Fitting a minibinder to the loops of lysozyme

A tyrosine sits in a long loop of lysozyme, just ahead of two prolines with an aspartate between them. In one short stretch, the target offers a binder an aromatic ring, nonpolar surface and a negative charge. The binder here was a helical minibinder of 91 residues, and each trial made one or two swaps in the best design so far. All structures and outcomes were computed predictions, and none was measured.

Target sequence: MMRISEKGITLIKEFEGCSLTAYPDPGTGGDPWTIGYGWTHSVDGKPVKPGMMIDEATAERLLNTGLVGYENDVSRLVKVKLTQGQFDALVSFAYNLGARTLSSSTLLRKLNAGDYAGAADEFLRWNKAGGKVLNGLTRRREAERALFLS

Starting binder: MSEERREARREVRRFVRELSKDAKEFAKEYGLSEEEMERIFFYLLSIFMAFLRAIAGAVSFEEFKELLKKMRAIMIALLEAYKKKIEEEKQ

Backbone model:
Amino acid sequence: MMRISEKGITLIKEFEGCSLTAYPDPGTGGDPWTIGYGWTHSVDGKPVKPGMMIDEATAERLLNTGLVGYENDVSRLVKVKLTQGQFDALVSFAYNLGARTLSSSTLLRKLNAGDYAGAADEFLRWNKAGGKVLNGLTRRREAERALFLS
Amino acid sequence: MSEERREARREVRRFVRELSKDAKEFAKEYGLSEEEMERIFFYLLSIFMAFLRAIAGAVSFEEFKELLKKMRAIMIALLEAYKKKIEEEKQ
Repeated sequence: MMRISEKGITLIKEFEGCSLTAYPDPGTGGDPWTIGYGWTHSVDGKPVKPGMMIDEATAERLLNTGLVGYENDVSRLVKVKLTQGQFDALVSFAYNLGARTLSSSTLLRKLNAGDYAGAADEFLRWNKAGGKVLNGLTRRREAERALFLS
Repeated sequence: MSEERREARREVRRFVRELSKDAKEFAKEYGLSEEEMERIFFYLLSIFMAFLRAIAGAVSFEEFKELLKKMRAIMIALLEAYKKKIEEEKQ
């Protein structure tokens, strides 16, 4: 059973940012309150709420917990053998864009047909939000492609 | 949740990480105690959280990113003003 490596975790941490203090959702001004690398669920049995603080070790534990589902989704969706770097890149992709997006992607179709090089290039296409190219997403996809090819 | 909203949340997390980094660099450069640094960071963070609550849902994602840049500039300026005060006290 494949697990994301430290390289994959480092890539995700680089692009997700981290808050050790709970902050409100910028879309609502309130719930869901968020902490760590985007965690909105309970922390040690307590809901995330104003004033909650955690340390980096806890933020990393929460991230690792949240990654399990994405690791399982990638393993379920991919029908070919993966290197560690390929697995890490796909988990990062799914974490950012969702397993459903990966499931319906040309990236996955090419990968499952054995076209690893074509799949690598497909990462670069996923750089838009609201129909607009975002430089941050482009940089993230480039980093994921580089990891996939490593 | 829309991808723009997901990106806004990531922008907030990146902002908070950078704010913490700026506060730590400031504290090291000017010899502030860990307690002083924590107090300054807590005040800056509190201002930022009030800012987030005030603008929630009121602006586009592009406007949100621009406002975050301005907020960081304000927080850097506050750190610089505090630096001047410390330098004057240490003459």

The first trial paired E3L with R13N, both in the binder's first helix, and the prediction was a loss in affinity. One swap replaced an acid with a hydrophobic side chain, and the other replaced a long, positive arginine with a short, neutral amide. Neither the start nor the variant could be placed reliably on lysozyme, so no contacts explained the loss. Both swaps were dropped.

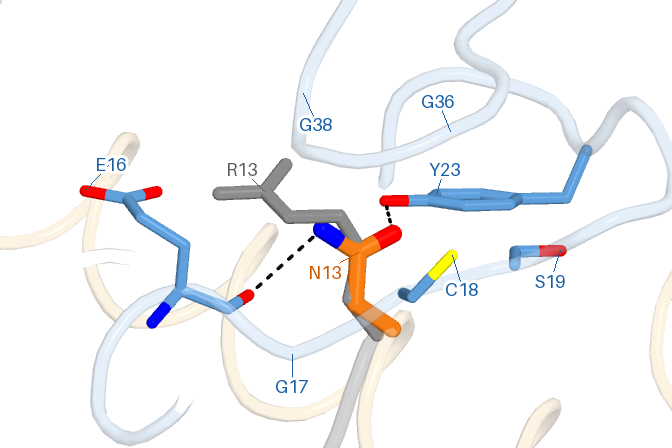
R13N near target E16, G17, C18 and Y23, with the old side chain in gray, the new one in orange and target residues in blue. These views use one predicted model apiece and draw its polar contacts as dashes; the discussion ignores those that don't recur across predictions.

The V12A swap, also in the first helix, compromised predicted affinity. Alanine offers less nonpolar surface than valine, but with the binding position still uncertain, the loss could not be traced to any contact. Valine stayed.

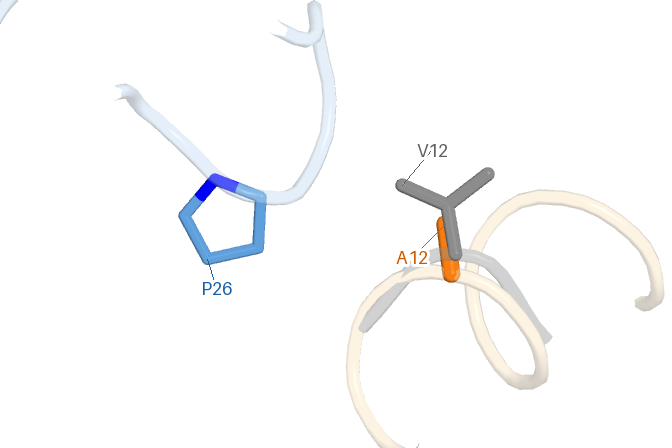
V12A beside target P26, with the old binder laid onto the new pose.

The computed verdict on R14Y with F61I was roughly unchanged binding. The pair added an aromatic ring to the first helix and removed one from the third. There was still no dependable model of the complex, and the start remained the best design so far.

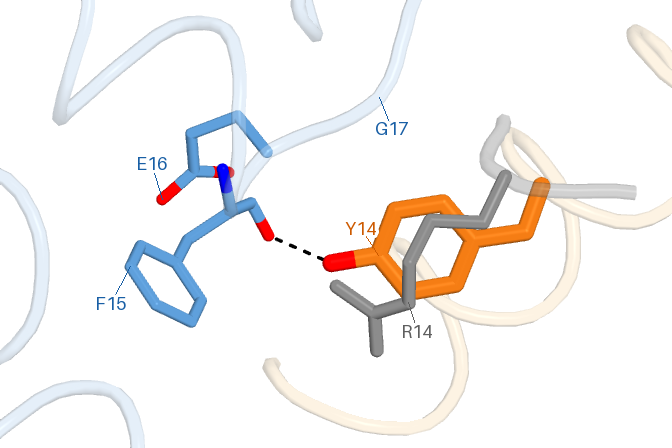
R14Y near target F15, E16 and G17.

With E3L alone, the binder was expected to bind far more tightly. It now took up a well-defined position, with the new leucine resting against target L97, A129 and L137. That nonpolar patch probably suited leucine much better than glutamate, whose charge is costly to take out of water. E3L was carried forward. It had also been part of the first trial, which pointed to R13N as the harmful half of that pair.

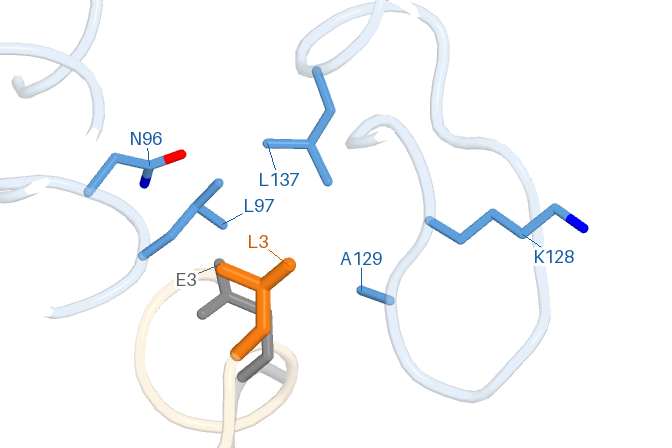
E3L among target L97, A129 and L137.

According to the prediction, R13K made the binder far worse at holding the target. The arginine had formed a salt bridge with target E16 and hydrogen bonds to Y23 and the backbone of E16 and G17, while lying against G17, C18, S19, Y23 and Y37. With lysine, the binder no longer had a clear place on lysozyme. Lysine kept the charge, so the site probably depended on arginine's flat guanidinium group, which donates hydrogen bonds in several directions. That would fit the asparagine result too. R13 stayed.

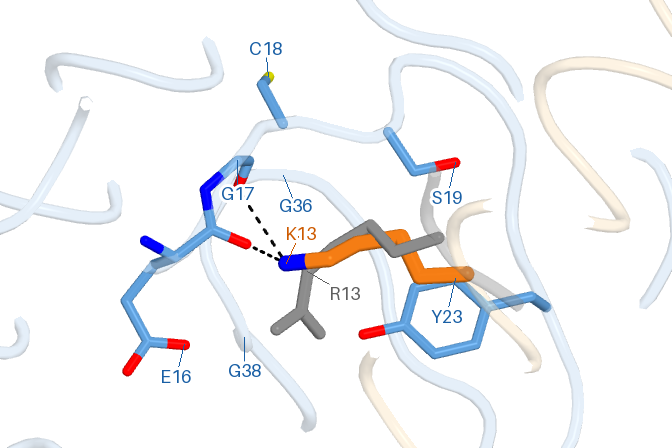
R13K near target E16, G17, C18, S19 and Y23.

The binder with R10I and L45G was a far weaker predicted hit than the best design so far. In the first helix, R10 had hydrogen-bonded to the backbone of target F15 and leaned on E16, though it sat near the like charge of target R140. In the second helix, L45 had only grazed target T21 and A22. The variant could not be placed with confidence. Isoleucine's side chain cannot hydrogen-bond and glycine tends to destabilize helices, so either swap could have been responsible. Neither was kept.

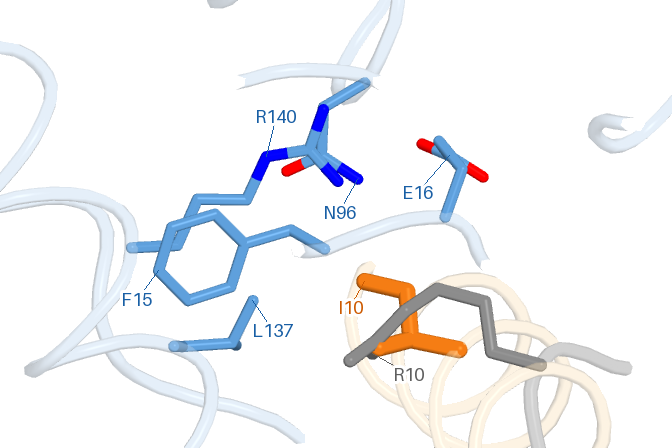
R10I near target F15, E16, N96 and R140.

R6W with V12F, modelled against the target, gave a large loss in affinity. Binder R6, in the first helix, had brushed target N96, L97 and G98, while V12 had nestled against target Y23 and P26. With two bulky rings in their place, the binding position became uncertain, and the pair was discarded. Alongside the alanine result, this hinted that position 12 suited a medium-sized side chain, although the tryptophan might have caused this loss by itself.

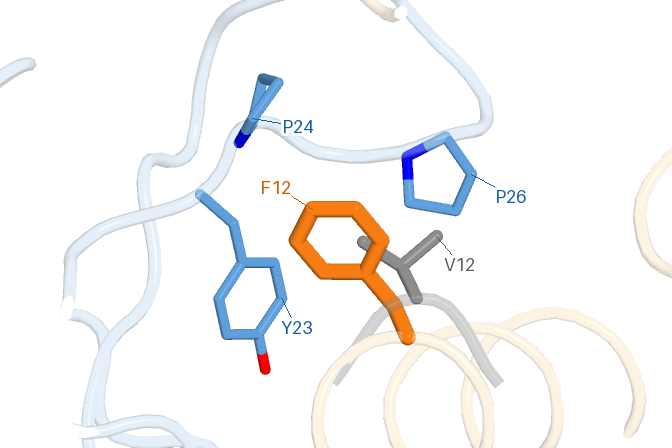
V12F beside target Y23, P24 and P26, with the variant laid onto the earlier design's pose.

For R17N with L52H, the verdict was reduced binding in the prediction. In the first helix, R17 had hardly reached target C18, whereas asparagine hydrogen-bonded to its backbone and to S19. In the second helix, histidine kept leucine's contact with target P24 and added P26 and G29, including a hydrogen bond to the P26 backbone. Elsewhere, however, binder R9 and R13 lost their salt bridges to target D25 and E16, respectively. Those may have been worth more than the new hydrogen bonds. Both swaps were left behind.

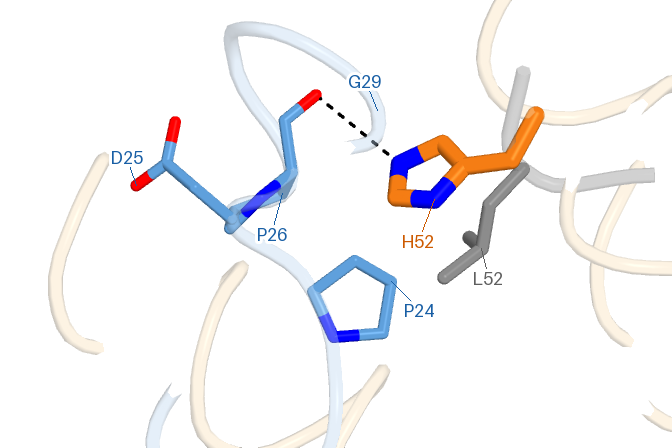
L52H beside target P24, D25, P26 and G29.

With F64Y in the third helix, the binder was expected to bind less tightly. Phenylalanine had sat against target P26, a common pairing of aromatic ring and proline, while tyrosine only skimmed it. Binder M49 and L52 also lost their respective contacts with target W33 and P24, though new ones appeared at target T28 and M53. The added hydroxyl may have shifted how the binder met the loop. F64 stayed.

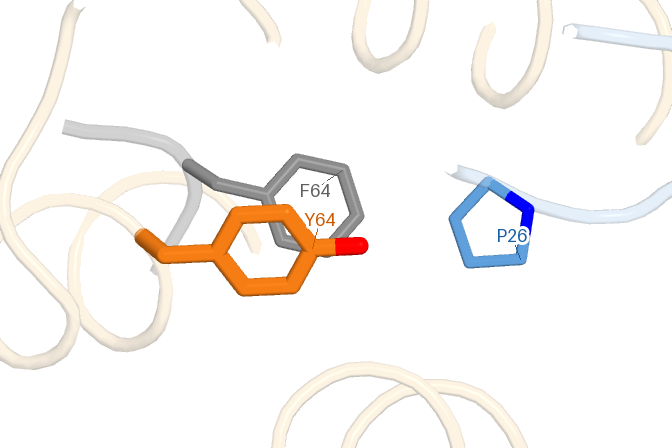
F64Y beside target P26.

The prediction for R53E, in the second helix, was a binder worse at holding the target. Arginine had rested on target G29, which the shorter glutamate scarcely reached. The swap also brought a negative charge toward the loop carrying target D25. Either effect might explain the loss, which came even though binder R10 gained a salt bridge with target E16. The arginine was retained.

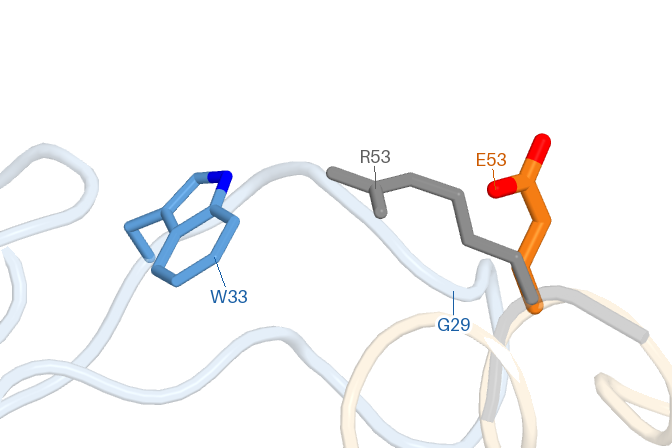
R53E near target G29 and W33.

The binder with S20E was a stronger predicted hit than the best design so far. Serine at this first-helix position had made no consistent contact, and glutamate reached just far enough to graze target L20 and T21. Elsewhere, binder E4 met target G130, binder F42 met target T21, and binder R10 formed a salt bridge with target E16. The benefit may have come from a small settling of the whole interface. S20E was carried forward with E3L.

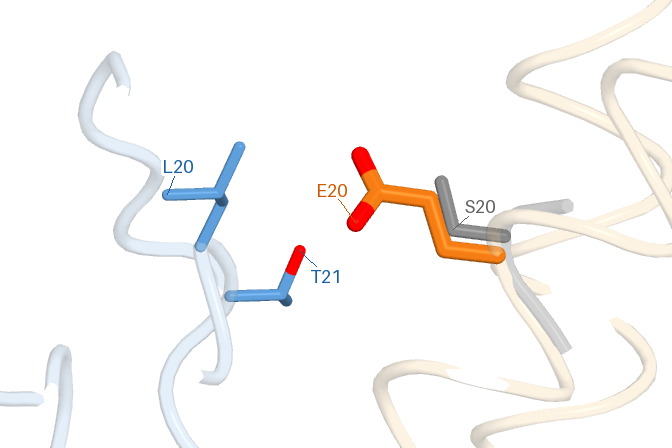
S20E beside target L20 and T21.

E62D, in the third helix, produced essentially no change in computed affinity. Glutamate had lain against target K132, and the shorter aspartate kept that contact and added a salt bridge. Salt bridges exposed to water often contribute little, which may have been the case here. The design kept E62.

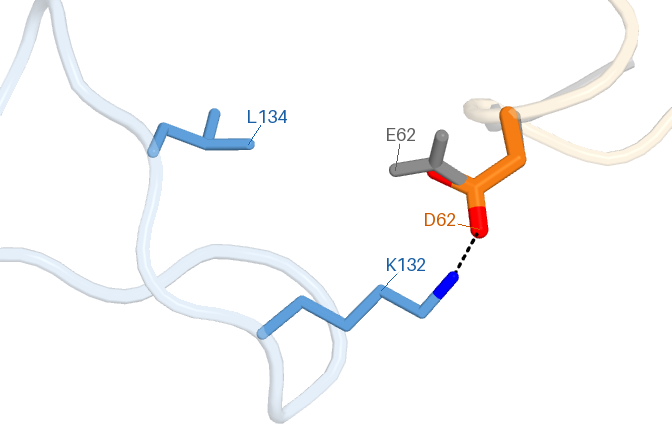
E62D near target K132 and L134.

Together, V16T and M49Q greatly boosted predicted affinity. In the first helix, threonine sat against target Y23 as the similarly shaped valine had. In the second, glutamine preserved methionine's contacts with target P24 and W33 and added a hydrogen bond to the backbone of G29. Binder E20 also gained a hydrogen bond to target T21, although binder R13 and R17 gave up some contacts. Both swaps added polarity with little change in size, which plausibly suited a loop with exposed backbone groups. Neither could be credited alone, and both were kept.

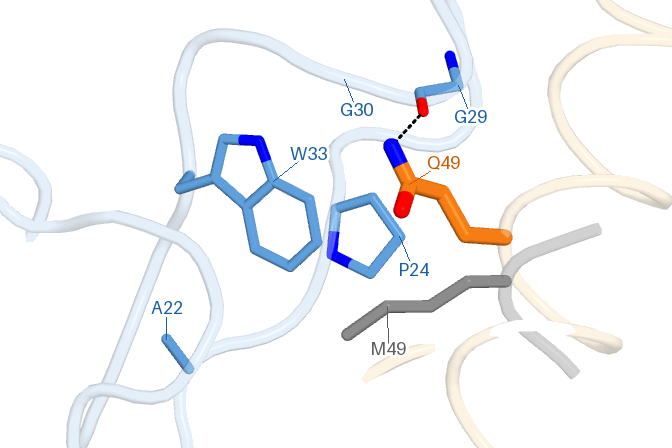
M49Q among target P24, G29 and W33.

The modelled verdict on T16V with E18A, both in the first helix, was reduced binding. The restored valine touched target Y23 just as threonine had, and binder position 18 had no lasting target contact as either glutamate or alanine. Binder R6 lost touch with target L97, while a few contacts appeared elsewhere. These shifts did not clearly explain the result, and E18A kept this from being a clean test of threonine. The pair was dropped.

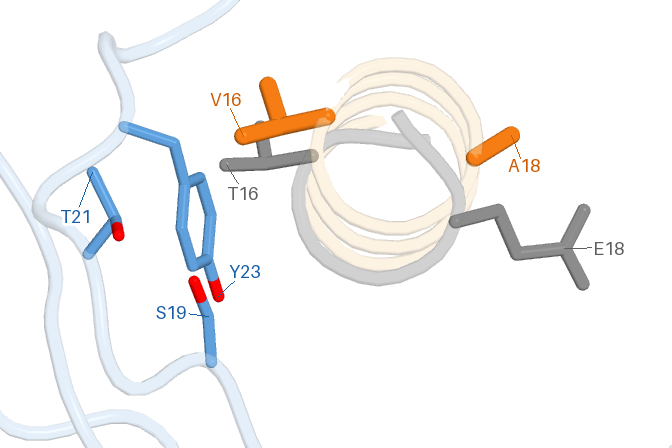
T16V and E18A, with target S19, T21 and Y23.

With E4Y and E38R, the binder was expected to bind far less tightly. In the first helix, E4 had lain against target G130 and hydrogen-bonded to its backbone, whereas tyrosine only brushed A129 and G130. Position 38, in the second helix, grazed target M53 with either charge. Binder R9 also lost its salt bridge with target D25. The contacts cast more suspicion on E4Y, without settling the matter, and neither swap was kept.

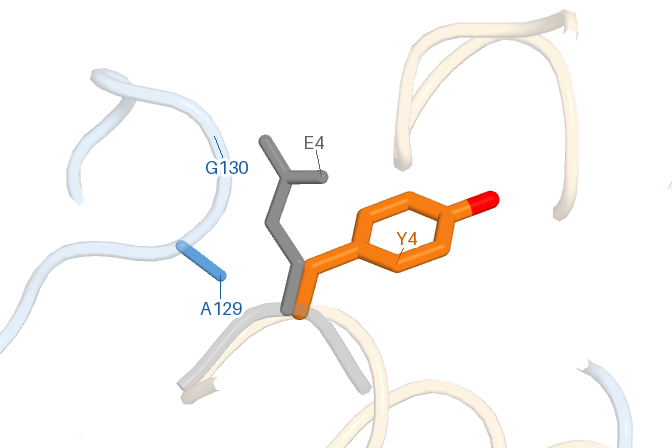
E4Y beside target A129 and G130.

According to the prediction, E4Y with L45I made the binder far worse at holding the target. Isoleucine in the second helix settled against target W33, where leucine had only skimmed T21 and A22. Tyrosine again gave up the hydrogen bond to target G130, and binder R9 and R10 lost their salt bridges to target D25 and E16. Two large losses sharing E4Y suggested that a bulky ring was a poor substitute for glutamate at this glycine-rich loop, though the swap was never tried alone. This pair was also discarded.

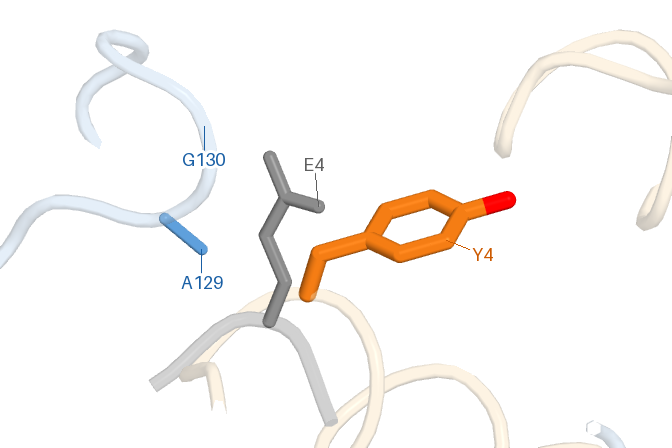
E4Y, from the variant that also carried L45I, near target A129 and G130.

The best design overall carried E3L, V16T, S20E and M49Q. It had a confidently modelled interface and was predicted to bind far better than the start.

Final binder: MSLERREARREVRRFTRELEKDAKEFAKEYGLSEEEMERIFFYLLSIFQAFLRAIAGAVSFEEFKELLKKMRAIMIALLEAYKKKIEEEKQ

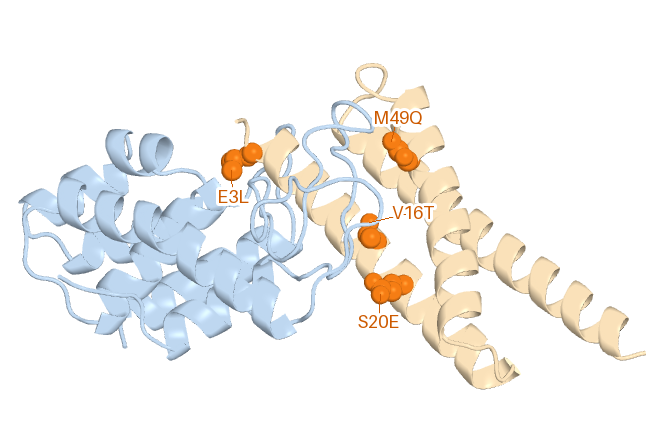
The whole final complex, with lysozyme in pale blue, the binder in pale orange and the side chains that differ from the start as orange spheres.

Against this target, the predictions favored a first helix with a hydrophobic anchor and a run of arginines. The clearest cases were leucine at binder position 3, which ended up against target L97 and W126, and arginine at 13, which engaged target E16, Y23 and Y37. Binder R5 and R9 paired with target D25, and binder R10 with target E16. Around the target's tyrosine and prolines, the favored side chains were nonpolar: valine at 12 and phenylalanine at 64, joined in the best design by leucine at 52.

The predictions also favored polar side chains within reach of the target's loops. These were glutamate at binder position 20 for target T21, probably glutamate at 4 for the backbone of target G130, and, as a pair, threonine at 16 against target Y23 and glutamine at 49 for the backbone of target G29. They disfavored replacing binder R13, even with lysine, as well as shrinking V12, adding a hydroxyl to F64 and reversing the charge of R53. Aromatic rings at binder positions 4, 6 and 12 fared badly too, though only in paired swaps. Extra contacts were not enough by themselves, and the variants that gained some while losing the salt bridge from binder R9 to target D25 were all predicted to bind less well.